Designing a minibinder against 6-carboxytetrahydropterin synthase

An isoleucine on one strand of 6-carboxytetrahydropterin synthase marked the middle of this binding site. The starting design, a 94-residue minibinder, met it with both a helix side chain and the backbone of a strand. All structures and binding effects described here were predicted by computation, and none was measured.

Target sequence: MYQIETTISFEAAHRLYGIDTYSKECSDSIHGHSYKVTVYLSRSETTKSGMVIDFKYIKKIIKETIENKYDHSLILRDIDPLVSAIQTFAPEQKLNVVSDSPTAEWMAWTFYYELFHEIKKIDEWVDIVMVSVQETENNIATYFEGEY

Starting design: GSFEFAKRLAEALEKAVLAMLAGSGRRYEFVELILEPVPGDDPWDDTEALAEARVDEYIAQGYPAMLLLFEYAKDQDKYQVQILVADPDEDAQQ

Computed backbone of the complex, before any changes:
Amino acid sequence: MYQIETTISFEAAHRLYGIDTYSKECSDSIHGHSYKVTVYLSRSETTKSGMVIDFKYIKKIIKETIENKYDHSLILRDIDPLVSAIQTFAPEQKLNVVSDSPTAEWMAWTFYYELFHEIKKIDEWVDIVMVSVQETENNIATYFEGEY
Amino acid sequence: GSFEFAKRLAEALEKAVLAMLAGSGRRYEFVELILEPVPGDDPWDDTEALAEARVDEYIAQGYPAMLLLFEYAKDQDKYQVQILVADPDEDAQQ
Repeated sequence: MYQIETTISFEAAHRLYGIDTYSKECSDSIHGHSYKVTVYLSRSETTKSGMVIDFKYIKKIIKETIENKYDHSLILRDIDPLVSAIQTFAPEQKLNVVSDSPTAEWMAWTFYYELFHEIKKIDEWVDIVMVSVQETENNIATYFEGEY
Repeated sequence: GSFEFAKRLAEALEKAVLAMLAGSGRRYEFVELILEPVPGDDPWDDTEALAEARVDEYIAQGYPAMLLLFEYAKDQDKYQVQILVADPDEDAQQ
């Protein structure tokens, strides 16, 4: 069993509308972060070239799947009244509308499955082990389906 | 990079929020955008206090207004945009 990891980054803003968090004032504010996403991949047996998968190739896939979609965007839950306001009155603002609160935990889960589908199209023998989303220097959320 | 993204985001929020408030049947005016924190050791606290004092002034005048407060985090990993609404008939009661 061999494992590799690689990291991409993107910038986005969000708010956690419609949930009770630590403070109502803080949950109503739009926050921006420089996110770091680390993807952990494994393979039982390396390829002829001795790899799990080529780092440059997998990094390109991760960037196209995650960074291109979310970089420089506002991420809002579908129930947020700002969604329709942005779509109608400021449509030039890149917007990602999501079905749950766009927390770092939600991102880790979502990115895991978005990458799972893309990676399995490319190589059925490569497994995604887990995804970590770092929203600040010290705050990291990780999603995995089982043992790590 | 991130400053320019935050500035464009603040401009988009200004347009969207003012239009949304106007559609509610109560008229609010955009009166202020605070883009840079007050210089000091803790600019978030000082700038937030300034914005809150402005809101109190508009409420006292009976002037429905909207302010946008834009702040960078000290570590540069985070920035925040707050929407402050002065509502003289306010439900929040101050």

That isoleucine was the target's Ile30. The binder's first helix ran from Phe5, near target His72, past Leu13, on target Ile30, to Ala16, Ala19 and Met20, on the target's helical residues between Pro81 and Phe89. The binder's third strand made backbone hydrogen bonds to target Ile30, Gly32 and Ser34. Each candidate was made from the baseline, meaning the best design up to that point, and compared with it.

1. Phe5Arg + Ala16Ile gave a large predicted loss, and the starting design remained the baseline. In the binder's first helix, Phe5 had rested on target Ala12, Ala13, His72 and Ser73, and Ala16 on target Ala85 and Ile86. The candidate could not be placed on the target with confidence. A charged side chain may have been a poor substitute for the ring, or the branched isoleucine may have crowded the target's helix. The paired edits could not be judged separately.

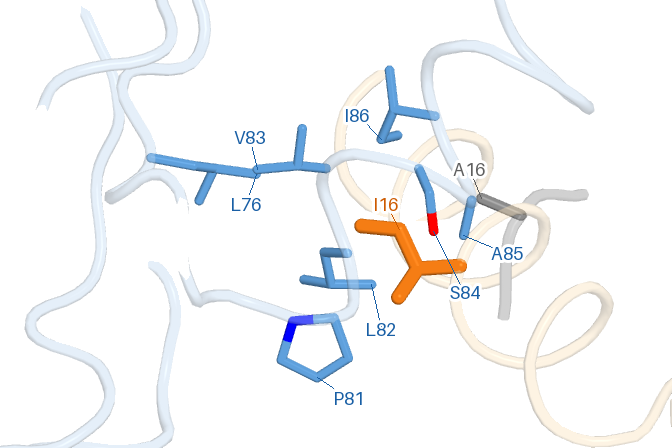
Ala16Ile laid onto the earlier pose near target Leu82, Ala85 and Ile86, with the old side chain gray, the new one orange and target residues blue. Only one of the repeated predictions is pictured each time, with dashes for its possible hydrogen bonds; only those that persist from model to model count as bonds in the text.

2. Ala12Arg + Tyr79Gln was expected to enhance affinity and became the baseline. Binder Ala12 had touched only target Gln93, whereas the longer arginine hydrogen-bonded to it and also reached target Ala90 and Glu92. On the third strand, Tyr79 had packed and paired with target Gly32, but the glutamine made no lasting contact. The pose shifted: binder Gln80 left target His31, binder Glu48 hydrogen-bonded to it, and binder Gly1 bonded to target Ser34. Binder Glu52 also came near the like charge of target Glu25. In this baseline it was the binder's second strand that paired with the target, and with so much rearranged, neither edit could take the credit alone.

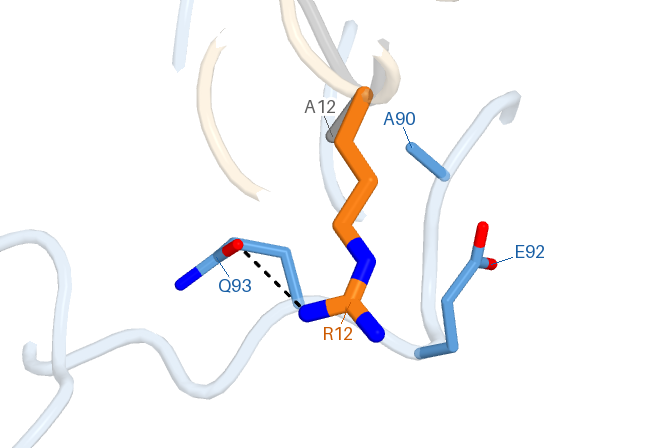
Ala12Arg beside target Ala90, Glu92 and Gln93.

3. With Arg12Gln, predicted affinity was much lower, and the edit was dropped. The glutamine still touched target Ala90 and Gln93, but lost the contact with Glu92 and the hydrogen bond to Gln93. The pose moved too. Binder Lys15 picked up target Phe89, while binder Met66 left target Asp28 and binder Leu68 lost its backbone bond to target Ile30. The cost may therefore have come partly from disturbed strand pairing, well away from the edit.

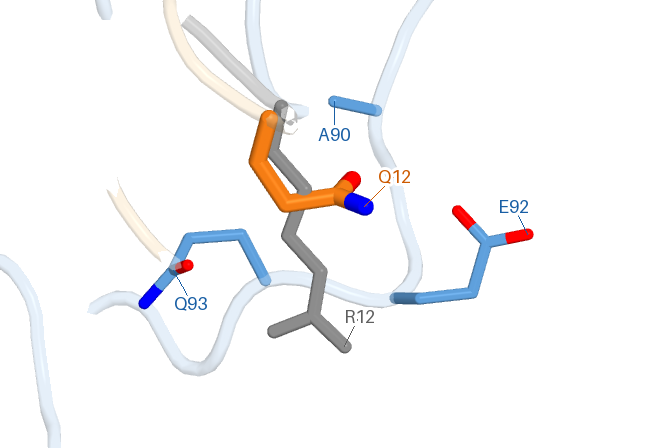
Arg12Gln with target Ala90, Glu92 and Gln93.

4. Phe5Glu was expected to be a far weaker binder and was set aside. The baseline's ring lay against target Glu11, Ala12, Ala13 and His72, and without it no reliable pose emerged. This lone edit showed that the predictions were sensitive to position 5. Glutamate probably both removed a broad nonpolar surface and brought a negative charge close to target Glu11.

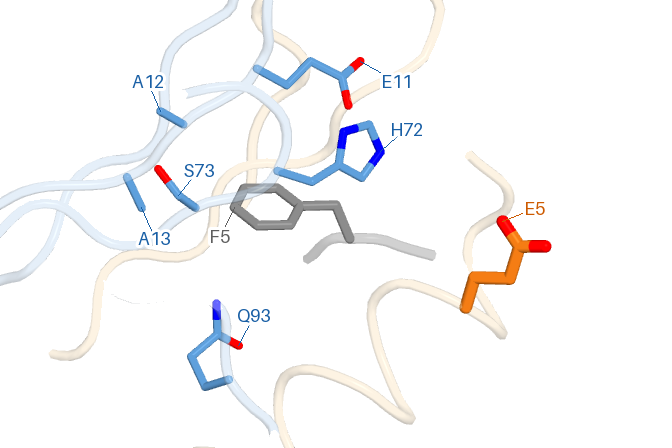
Phe5Glu laid onto the earlier pose among target Glu11, Ala12, Ala13 and His72.

5. Leu68Phe + Phe70Tyr left predicted affinity about the same, so the baseline stood. Both second-strand positions kept their backbone hydrogen bonds, 68 to target Ile30 and 70 to target Ile30 and Gly32. Tyr70 lay on target His31 as the phenylalanine had, and Phe68 added packing on target Ile30 and Leu82. Strand pairing uses main-chain atoms, which may explain the tolerance, but the extra packing brought no evident net benefit.

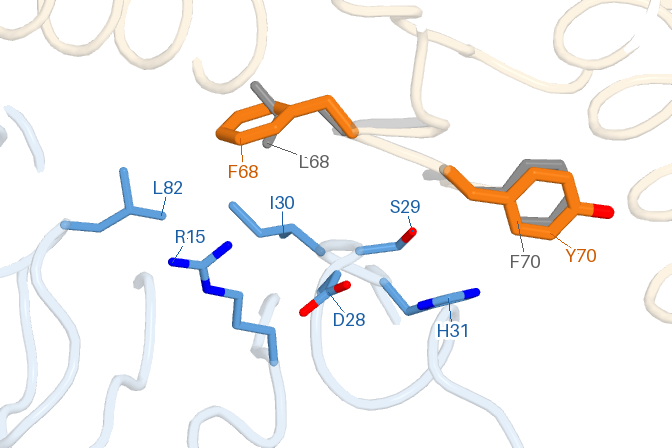
Leu68Phe + Phe70Tyr near target Ile30, His31 and Leu82.

6. A large predicted loss followed Arg12Leu, which was not kept. The arginine had stretched across target Ala90, Glu92 and Gln93, and the leucine candidate had no dependable pose. Leucine is bulky and cannot hydrogen-bond through its side chain, so it may have suited this partly polar patch badly. Greasiness could not be the whole explanation at this position, since polar glutamine had also fared poorly.

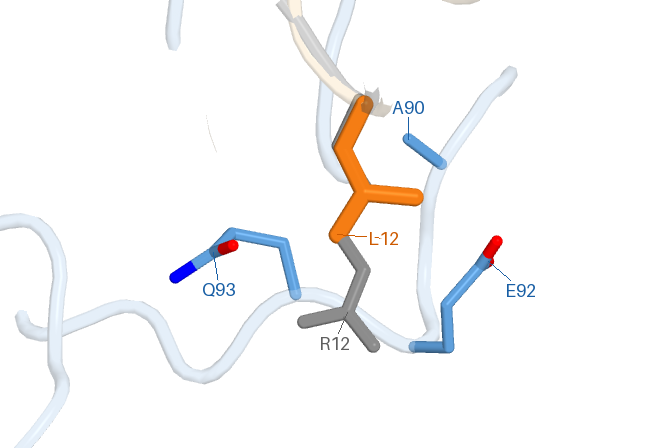
Arg12Leu next to target Ala90, Glu92 and Gln93.

7. Leu9Val + Arg12Leu was expected to reduce affinity sharply, leaving the baseline unchanged. Binder Leu9, one helical turn from Arg12, had packed on target Leu74 and Gln93, and the edited design again lacked a trustworthy pose. A shorter valine might reach those residues less well. However, Arg12Leu had produced a large predicted loss by itself, so this candidate said little about position 9.

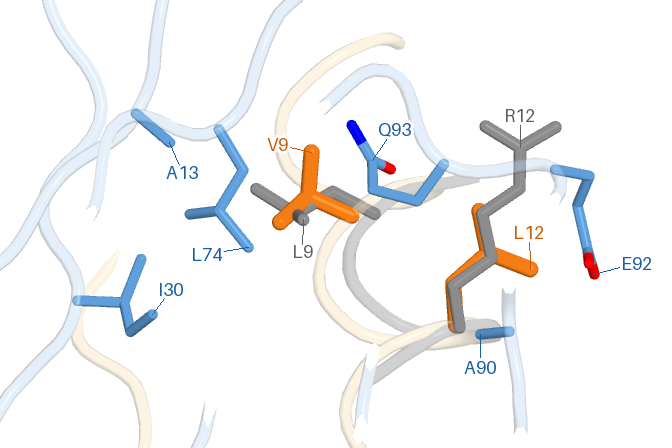
Leu9Val + Arg12Leu with target Leu74, Ala90, Glu92 and Gln93.

8. For Phe5Tyr + Phe70His, predicted affinity was far lower, and both edits were discarded. Binder Phe5 had covered the patch around target Ala12 and His72, while binder Phe70 had paired with the target's strand and leaned on His31. No convincing pose was found for the candidate. Both replacements were still aromatic but more polar. Burying a hydroxyl at position 5 may have been costly, though the histidine could equally have been responsible.

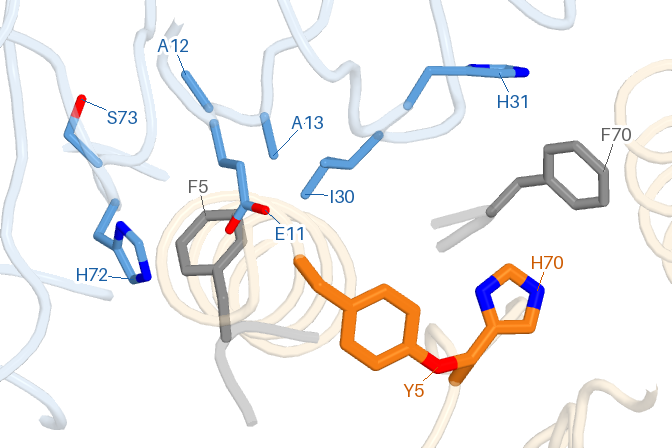
Phe5Tyr + Phe70His laid onto the earlier pose near target Ala12, Ala13, Ile30, His31 and His72.

9. Ala16Gln + Met20Asn brought a large predicted loss and went no further. In the baseline, binder Ala16 sat on target Ala85 and Ile86, and binder Met20 on target Ala85. With amides at both positions, the model could not settle on a pose. Amides give up hydrogen bonds to water when buried, and this nonpolar face probably offered little in return. Glutamine may also have been too large for position 16.

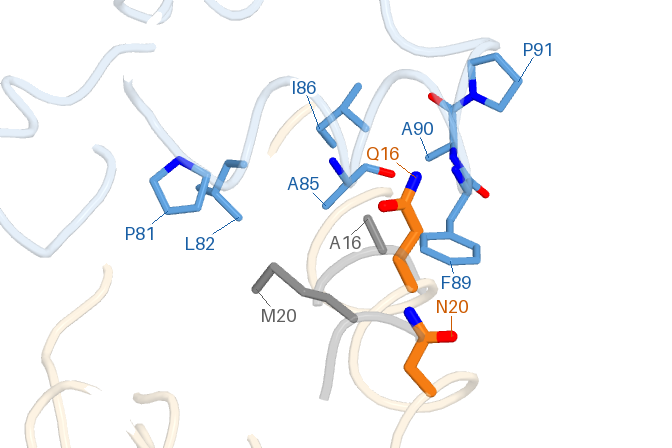
Ala16Gln + Met20Asn laid onto the earlier pose against target Leu82, Ala85, Ile86 and Phe89.

10. Glu71Phe produced a predicted gain and was carried forward. The glutamate, on the binder's second strand, had touched only target Gly32, while the ring covered both Gly32 and Ala13. Nearby, binder Phe5 gave up target Ala13, binder Ser2 gained target Glu11, and binder Gly1 lost its bond to target Ser34. Glycine and alanine leave room above the backbone, and a flat nonpolar ring plausibly filled it better than a carboxylate. As the only edit, it could be credited with the result.

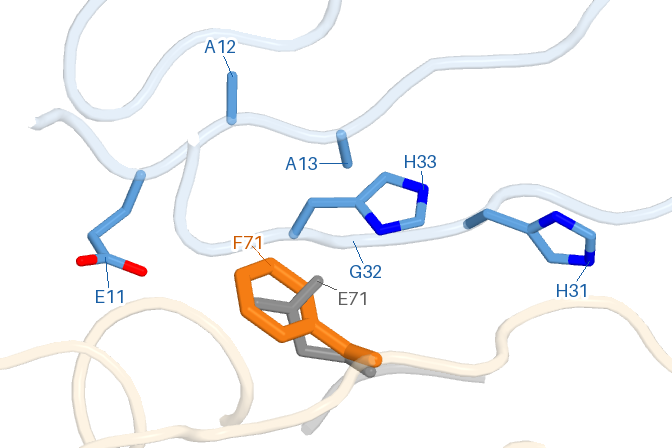
Glu71Phe beside target Ala13 and Gly32.

11. Ala16Val + Phe70Tyr was expected to be a much weaker binder, so the baseline stayed. Valine kept the contacts with target Ala85 and Ile86 and added Phe89, but the pose shifted and the second strand came loose. Binder Tyr70 no longer held the target, binder Leu68 and Leu69 lost target Ile30, and binder Glu48 lost target His31. Phe70Tyr had been tolerated in candidate 5, although with a different partner edit and baseline, so suspicion fell on the valine. Extra bulk at position 16 may have levered the binder out of place, which would also fit the isoleucine and glutamine results.

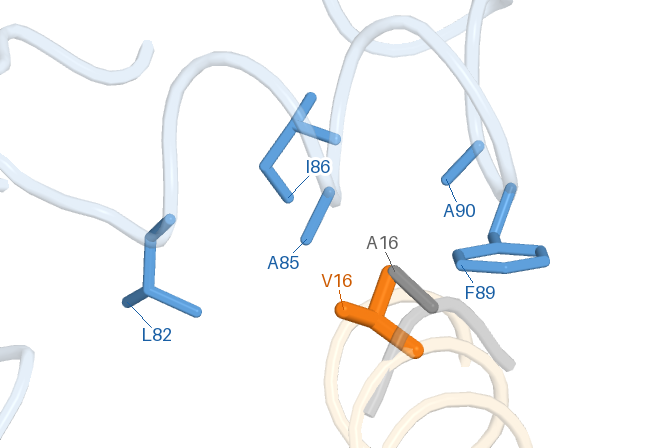
Ala16Val near target Ala85, Ile86 and Phe89.

12. With Arg12Ala + Met66Arg, predicted affinity was higher, and this candidate became the baseline. Binder position 12 returned to alanine and touched only target Gln93. On the second strand, Met66 had packed on target Asp28, and the arginine instead hydrogen-bonded to that residue's backbone, despite lying near the like charge of target Arg15. Binder Met20 also gained target Leu82. The new bond may have anchored the strand, but neither edit was tested alone. Arg12's hydrogen bond was evidently dispensable here, and the contacts did not explain why alanine served where glutamine and leucine had not.

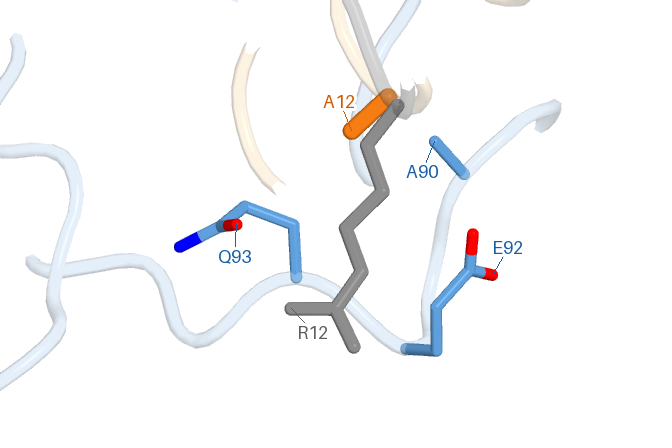
Arg12Ala with target Ala90, Glu92 and Gln93.

13. Leu68Ala + Phe70Leu was expected to reduce affinity and was not adopted. Both binder residues kept their backbone bonds to the target's strand, and Leu70 packed on target His31. Binder Lys15 gained target Ala90, but binder Glu48 lost its hydrogen bond to target His31. Intact pairing was thus not enough. The smaller side chains may have given less support to the binder's own fold around this strand.

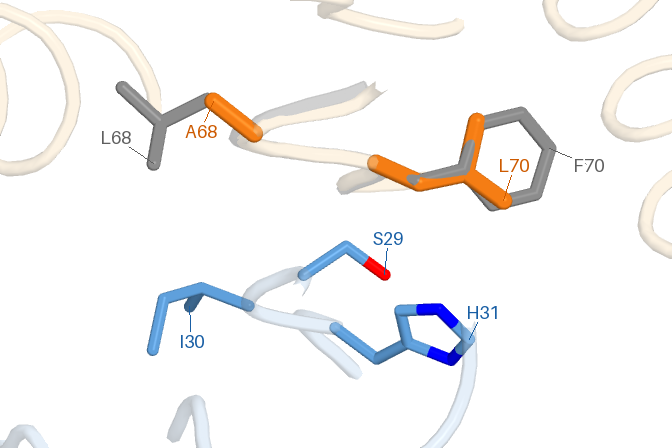
Leu68Ala + Phe70Leu along target Ser29, Ile30 and His31.

14. Val17Met + Asp41His resulted in a predicted loss, and the baseline was retained. Binder Val17, in the first helix, had only grazed target Leu82, and binder Asp41, in a loop, had made a backbone hydrogen bond to target Asn138. Neither replacement kept a consistent contact. Binder Trp44 moved from target His31 and Thr136 to Ser34, and binder Met20 lost target Leu82. New contacts from binder Phe5 and Lys15 apparently did not compensate. Altering the loop may have displaced the nearby tryptophan, though Val17Met could also have contributed.

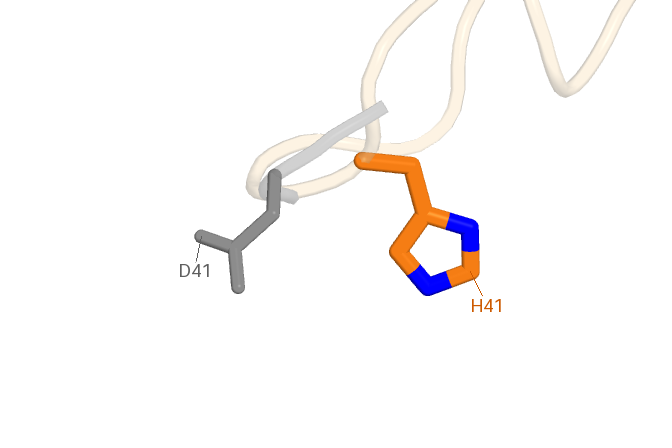
Asp41His, with the old binder laid onto the new pose and no target residue close enough to be drawn.

15. Met20Ala + Phe71Trp was expected to be a weaker binder and was left behind. Binder Met20 had spanned target Pro81, Leu82 and Ala85, and alanine no longer reached them. Trp71 touched target Ala13 and Gly32, just as phenylalanine had. A few contacts appeared elsewhere, including binder Asp42 with target Asn138, but binder Glu48 lost target His31, Leu69 lost target Ile30, and Phe70 lost its backbone bond to target Gly32. Either the missing helix packing or crowding by the larger ring could have accounted for the result.

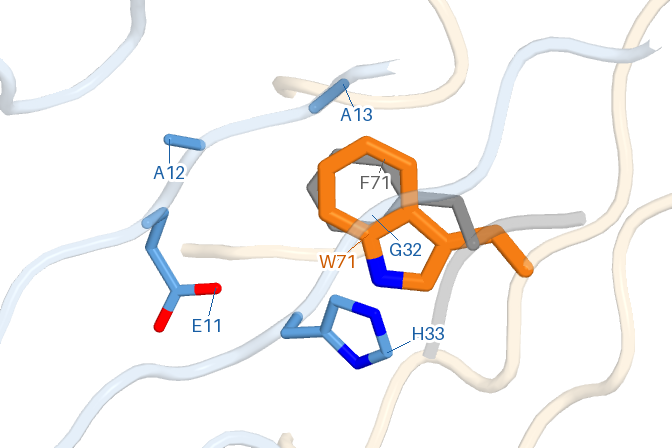
Met20Ala + Phe71Trp was the candidate, shown here at Phe71Trp beside target Ala13 and Gly32.

The best design overall was candidate 12, with a confidently modelled interface and much higher predicted affinity than the start. It carried Met66Arg + Glu71Phe + Tyr79Gln, with position 12 back at its original alanine.

Final design: GSFEFAKRLAEALEKAVLAMLAGSGRRYEFVELILEPVPGDDPWDDTEALAEARVDEYIAQGYPARLLLFFYAKDQDKQQVQILVADPDEDAQQ

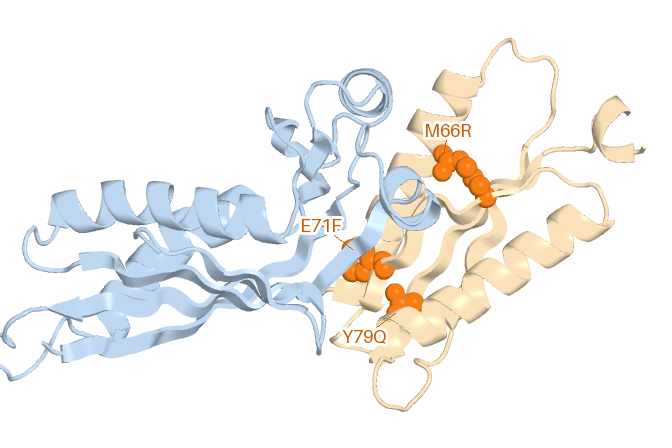
The whole final complex, with the target pale blue, the binder pale orange and the side chains that differ from the start as orange spheres.

Against this target, the predictions favored a helix and a strand working together. On the binder's helix they favored phenylalanine at 5 near target Ala12 and His72, a small alanine at 16 against target Ala85 and Ile86, and a long nonpolar side chain at 20 over target Pro81 and Leu82. The last two preferences rested on paired edits. Binder Leu9 and Leu13 supplied further packing, Lys15 formed a salt bridge with target Glu92, and position 12 accepted alanine or arginine.

On the binder's strand, the predictions favored backbone pairing from positions 68, 70 and 72 to target Ile30 and Gly32, with sizeable side chains at 68 and 70. Phenylalanine at 71, over target Ala13 and Gly32, was the one predicted gain traceable to a single edit. Arginine at 66 reached the backbone of target Asp28, and binder Trp44 and Glu48 held target His31. The predictions argued against charge at 5, glutamine or leucine at 12, added bulk at 16, and any edit that gained a local contact while loosening the paired strand.